Target, a secretion system C-terminal sorting domain-containing protein from a Marinimicrobia bacterium: MALPSVFALHQNYPNPFNPVTTINYDLPKEADVVIRIHDIMGREIVELVNDNQLPGYKTVNWNGINANGLPVSAGMYFYSIHAGEFHSVRKMIFLK

Starting nanobody: EVQLVESGGGLVQAGGSLRLSCVASGITDDLKVMAWYRQPPGNERDWVATIFEEETFYADSVKGRFTVSRDNAKNTLYLQMNSLEPEDTATYYCWDLERYIWGQGTLVTVSS

Modelled complex:
Amino acid sequence: MALPSVFALHQNYPNPFNPVTTINYDLPKEADVVIRIHDIMGREIVELVNDNQLPGYKTVNWNGINANGLPVSAGMYFYSIHAGEFHSVRKMIFLK
Amino acid sequence: EVQLVESGGGLVQAGGSLRLSCVASGITDDLKVMAWYRQPPGNERDWVATIFEEETFYADSVKGRFTVSRDNAKNTLYLQMNSLEPEDTATYYCWDLERYIWGQGTLVTVSS
């Protein structure tokens, strides 16, 4: 299977979403990956990924639940990735 | 190394205006998502505004009075503060959500 050639963070799908969305990201090489969800204030809602990952096309889902297991409000959220020196941020819209 | 430096704070009378600047140094790409926070004396930091690309979001207490903007050619984030009230007195900080770094703060004092 071909590996990605560059790091990437893709737009979540579906967007807007209810209740689950998929975040795809690409790792051309092994990296320590952190993916976080933030509200529009920039506060951390939940950390979806925090581990070392091998190269590949990767996927993580979010179901609108915060780190305490409680549902968040409908609205706009940001999701960010850090993978080695790579960083990126995108927005998504959660519907209730 | 990326650093954020705020400036433009000072003493202003109620009803007055100030424009704060936040200059980013050490970056090689555009500022994408940035926020302003403020810390009133003796209180916690409160969110003021966020800009993501061309979209802006404001705390209810500042809507209609404050405007966040940026100039990517200068790597600078701005906060235009109008119709200032004594309750706006605080140290104002810029925050880069993508890089997870804070500026040092600039003090705004609004006298009655």

The site comprises target strand residues V34, R36, H38, M76, F78, S80, H82 and H87 to K91, together with the I40 to R43 loop. The binder meets it with all three CDRs and with framework residues Y37 and W47, which contact target M41. Numbering is sequential along each chain.

All structures and effects reported here are computed predictions, and none was measured. Each variant is compared with the parent, the best design up to that point, and all mutations are in the binder.

## Variant 1: K32S+F57H+L97Y

Binder K32 rests on target V89, F57 on I40 and M76, and L97 on H38, G42 and F78. The computed result is much weaker binding. No reliable complex emerges. Polar groups at two hydrophobic contacts may be responsible, but the three effects cannot be separated.

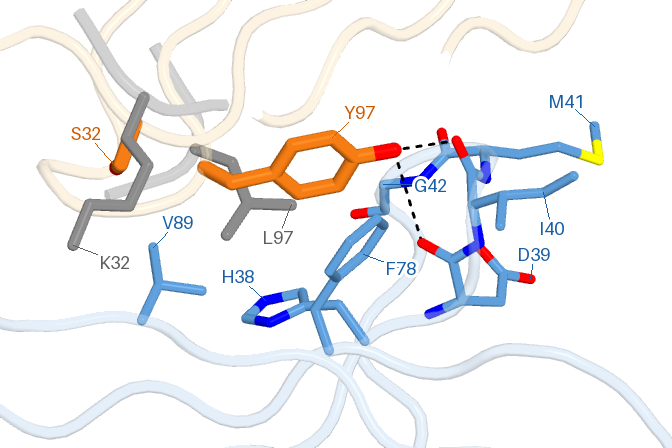
L97Y and K32S near target H38, G42, F78 and V89, with old side chains gray, new ones orange and target residues blue. The close-ups each come from a single predicted structure, whose polar contacts are dashed; the text follows the consensus of the predictions, so the two can differ.

## Variant 2: F52Y+L97I

Binder F52 in CDR2 lies against target F78, V89, R90 and K91, while L97 in CDR3 covers H38, G42 and F78. The pair is predicted to make the binder stickier toward the target, and it becomes the parent.

Y52 keeps F78 and K91, and I97 keeps H38 and G42. These narrower contacts do not explain the gain. In the new parent, binder K32 also hydrogen-bonds to the target V89 backbone, and T50 packs against I40.

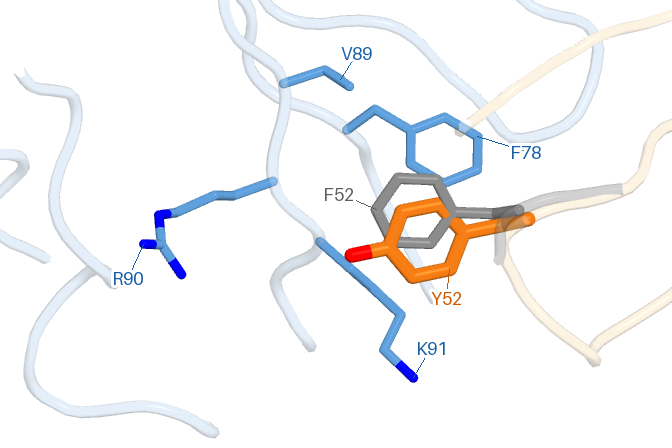
F52Y beside target F78, V89, R90 and K91.

## Variant 3: T50D+R99I

Binder T50 hydrogen-bonds to the backbone of target I40 and touches I40 and F78, while R99 leans on H87. The modelled variant binds far less readily. Its placement is uncertain. A charged aspartate plausibly suits this hydrophobic spot poorly, although R99I may contribute.

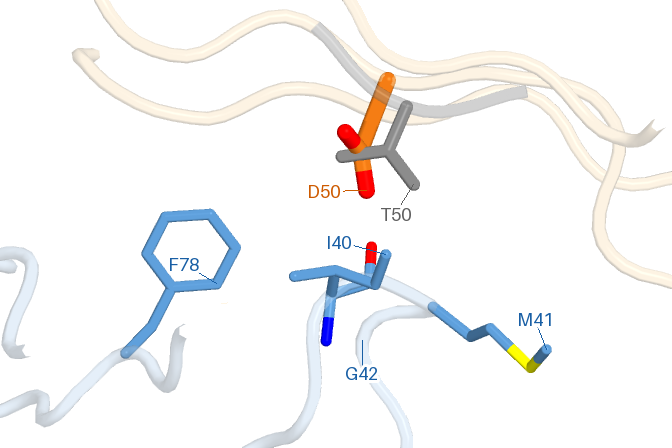
T50D near target I40, M41, G42 and F78.

## Variant 4: K32R+T50I+E55K

Binder K32 and T50 bond to the target backbone at V89 and I40, respectively, and E55 forms a salt bridge with target K91. There is reason to expect much weaker binding from this combination. The model finds no dependable arrangement. Isoleucine lacks the threonine hydroxyl, and K55 would face a like charge, so either could be costly.

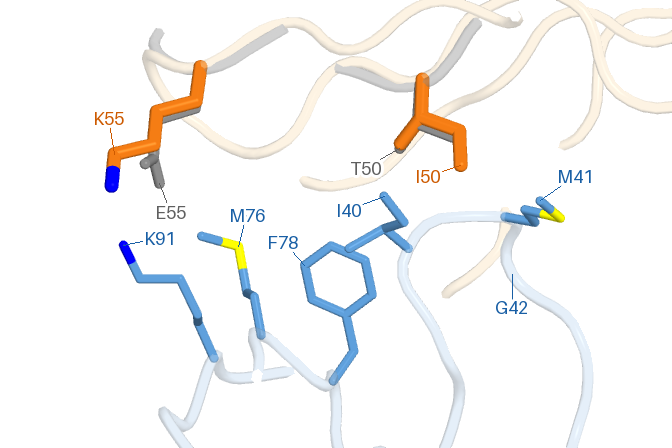
T50I and E55K, overlaid on the parent's pose, near target I40, F78 and K91.

## Variant 5: V33N

Binder V33 in CDR1 sits against target F78 and V89. In the prediction, V33N seems to hurt binding severely.

N33 retains V89 but loses F78. Binder K32 also loses its hold on V89, and T50 its packing on I40. A polar amide probably fits badly against these two nonpolar target side chains.

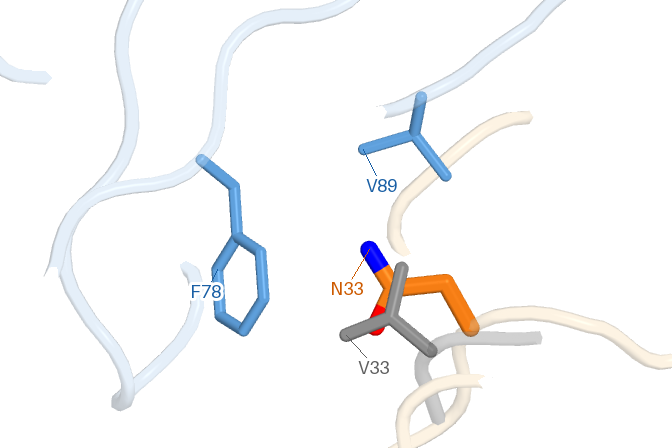
V33N beside target F78 and V89.

## Variant 6: Y52L+F57L+Y100F

Binder Y52 contacts target F78 and K91, F57 contacts I40 and M76, and Y100 contacts R36 and H38. These mutations appear to impair predicted binding greatly. No convincing docked structure results. Removing two aromatic rings from CDR2 may leave too little packing surface, but the lost Y100 hydroxyl cannot be excluded as a cause.

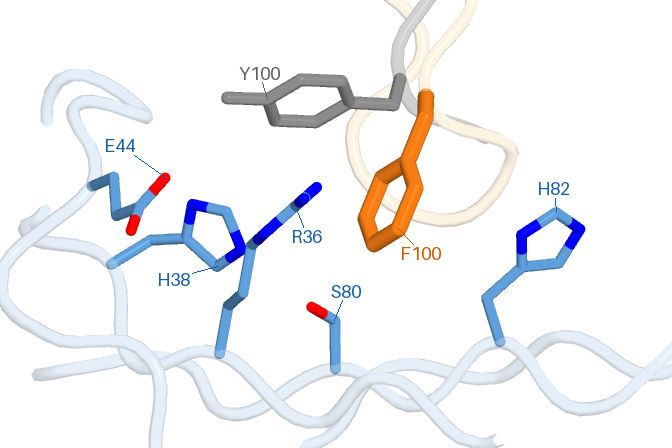
Y100F near target R36, H38, S80 and H82.

## Variant 7: W95D

Binder W95 in CDR3 only grazes target G42. Much weaker binding is computed for W95D. The binder no longer has a well-defined position on the target. So small a contact hardly accounts for this, which suggests that the tryptophan supports the binder's own structure or that a charge is unwelcome beside the target loop.

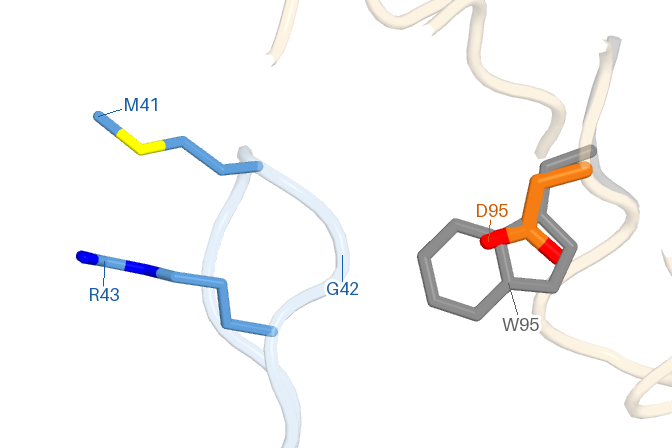
W95D near target M41, G42 and R43.

## Variant 8: Y52E+E98M

Binder Y52 lies on target F78 and K91. Binder E98 runs along H87, S88 and V89, hydrogen-bonding to H87 and making a backbone hydrogen bond with H82. The pair renders the modelled binder less sticky toward the target.

E52 keeps its neighbors and adds a salt bridge to K91. M98 keeps the packing and the H82 bond, but the H87 bond disappears, as does the bond from binder K32 to target V89. The added charge pair apparently does not offset these losses and that of the ring.

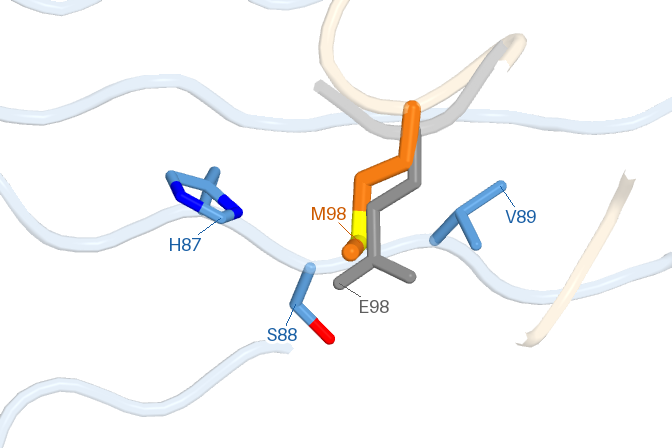
E98M beside target H87, S88 and V89.

## Variant 9: Y52A+E55N+F57Y

In CDR2, Y52 touches target F78 and K91, E55 pairs with K91, and F57 covers I40 and M76. The variant is predicted to bind about as before, and the parent is retained.

A52 reaches only F78, N55 hydrogen-bonds to K91, and Y57 preserves the earlier packing. Binder K32 loses its bond to V89, while binder E53 gains a salt bridge with K91. This rearrangement may compensate for the missing ring at 52.

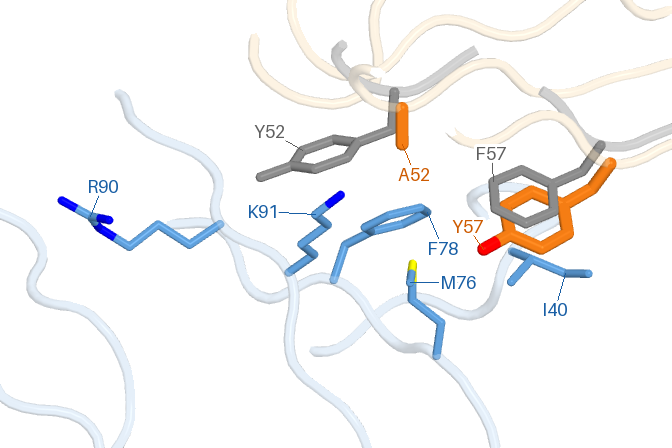
Y52A and F57Y near target I40, M76, F78 and K91.

## Variant 10: E55I

Binder E55 makes its salt bridge with target K91. E55I is expected to make binding neither appreciably stronger nor weaker, so the parent stands.

I55 merely brushes M76 and K91. The salt bridge therefore seems dispensable, perhaps because water competes for both charges.

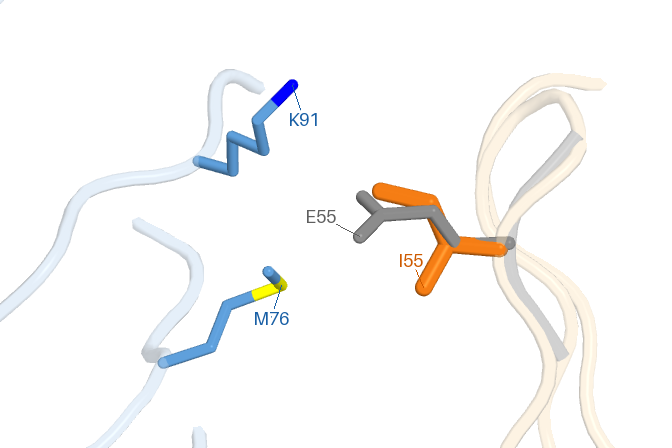
E55I near target M76 and K91.

## Variant 11: Y52Q+E98S

Binder Y52 packs against target F78 and K91, and E98 spans H87 to V89 while bonding to H82 and H87. As modelled, the pair seems to hurt binding.

Q52 keeps both contacts. S98 keeps V89 and the backbone bond with H82 but no longer reaches H87 or S88, and binder K32 loses its bond to V89. A short side chain at 98 probably covers the strand less well, though Y52Q may share the cost.

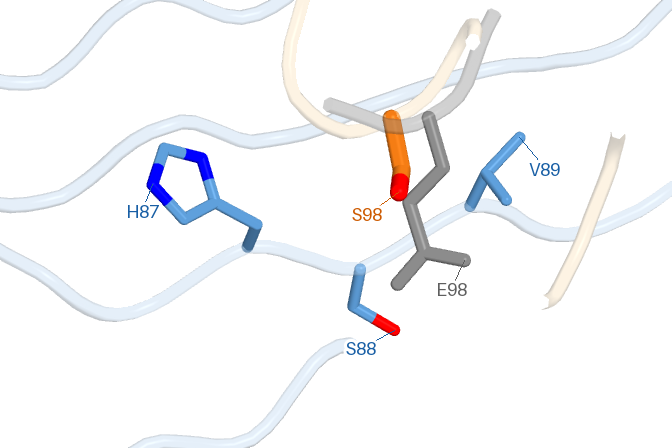
E98S beside target H87, S88 and V89.

## Variant 12: Y52V

The ring of binder Y52 extends across target F78 and K91. Y52V appears to impair computed binding.

V52 touches only F78, and the bond from binder K32 to target V89 is lost. Reduced coverage is a plausible cause. Alanine is tolerated here in variant 9, but with two other mutations and a new salt bridge that may make up the difference.

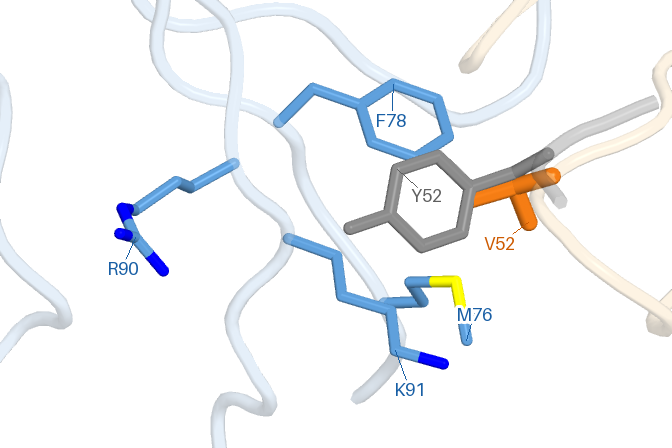
Y52V near target M76, F78, R90 and K91.

## Variant 13: T50I+Y52Q

Binder T50 bonds to the target I40 backbone and adjoins F78, which Y52 also contacts along with K91. The calculation gives much weaker binding. It yields no trustworthy complex. Since Q52 still docks in variant 11, suspicion falls on T50I. All three variants that replace T50 lose a defined pose, consistent with a need for its small, neutral, hydrogen-bonding side chain, although none changes it alone.

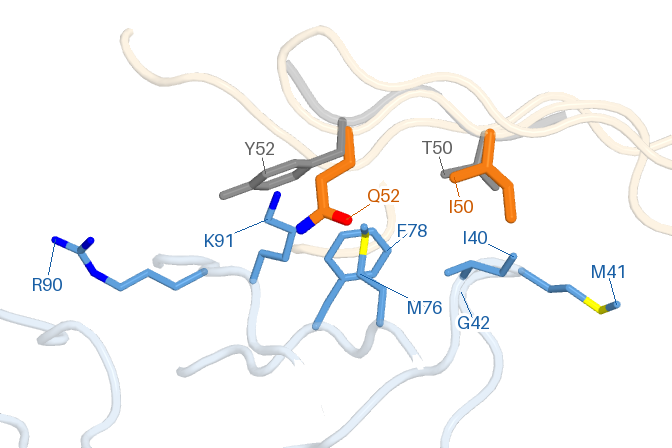
T50I and Y52Q, overlaid on the parent's pose, near target I40, F78 and K91.

## Variant 14: K32R+R99Y+Y100W

Binder K32 touches and bonds to target V89, R99 leans on H87, and Y100 rests on R36 and H38. The combination is predicted to make the binder far stickier toward the target, and it becomes the parent.

W100 spreads over V34, R36, H38, S80 and H82 and hydrogen-bonds to S80. Y99 stays on H87, and R32 touches V89 without the bond. Binder W95 gains a hydrogen bond to the target G42 backbone, while T50 loses contact with F78 and E98 loses its H87 bond. The broad indole, with its hydrogen-bond donor, is the likeliest source of the gain, but it is not tested alone.

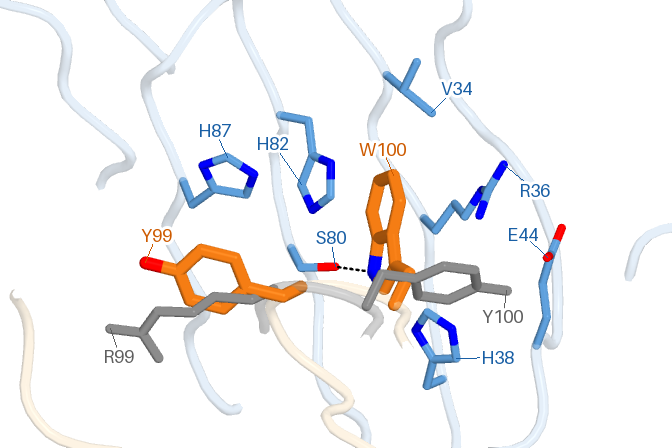
Y100W and R99Y against target V34, R36, H38, S80, H82 and H87.

## Variant 15: A35M+Y99H

Binder A35 in CDR1 lightly touches target M41, and Y99 packs against H87. The variant is expected to bind less readily.

M35 contacts M41 and G42, H99 adds a hydrogen bond to H87, and binder R32 bonds to the V89 backbone. However, W100 loses target H38. The longer methionine may crowd the loop and shift the interface, or histidine may replace tyrosine poorly.

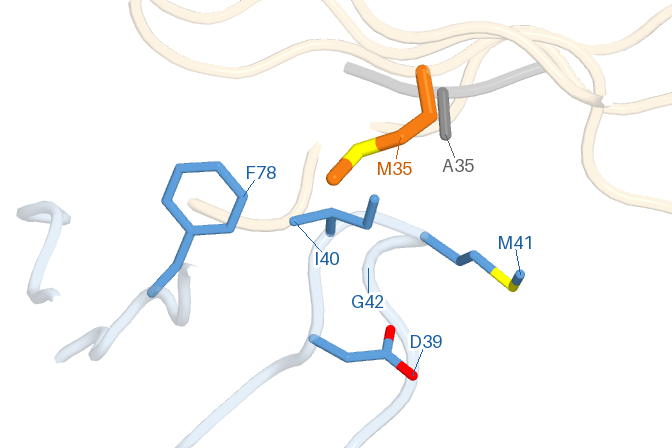
A35M near target I40, M41, G42 and F78.

## Variant 16: V33P

Binder V33 contacts target F78 and V89. There is reason to expect stronger binding with V33P, and it is carried forward.

P33 keeps both contacts, while binder R32 leaves V89. The contacts alone do not explain the improvement. Proline is nonpolar, unlike the asparagine of variant 5, and may also hold CDR1 in a suitable shape.

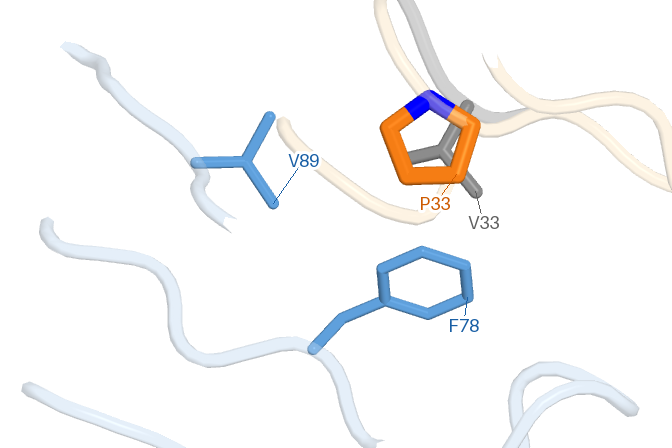
V33P beside target F78 and V89.

## Final design and target preferences

The best design carries K32R+V33P+F52Y+L97I+R99Y+Y100W. It has a confidently modelled interface and is predicted to bind far better than the starting nanobody.

Final sequence: EVQLVESGGGLVQAGGSLRLSCVASGITDDLRPMAWYRQPPGNERDWVATIYEEETFYADSVKGRFTVSRDNAKNTLYLQMNSLEPEDTATYYCWDIEYWIWGQGTLVTVSS

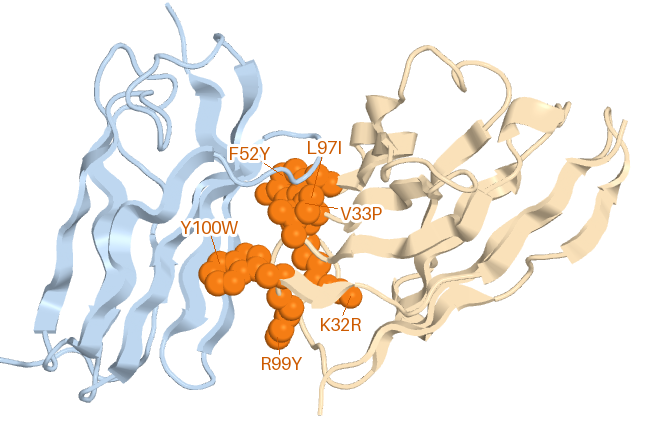
The final complex, with the target pale blue, the binder pale orange and side chains that differ from the start as orange spheres.

The predictions favor nonpolar coverage around target F78, with a compact residue at binder 33, best proline, and an aliphatic one at 97. Aromatic residues suit binder 52, against target F78 and K91, and 57, against I40 and M76, although the ring at 52 can be spared in one combination. The target I40 to G42 loop offers backbone hydrogen bonds to binder T50, Y37 and W95, with W47 packing on M41; Y37 and W47 are untested.

In CDR3, the favored set is glutamate at 98 along target H87 to V89, tyrosine at 99 on H87, and tryptophan at 100 across V34, R36, H38, S80 and H82. Binder 55 is permissive, and its salt bridge with K91 appears optional.

The predictions argue against asparagine at 33, aspartate at 95 and valine at 52. With less certainty, because other mutations accompany them, they also disfavor replacing T50 or E98 and enlarging A35.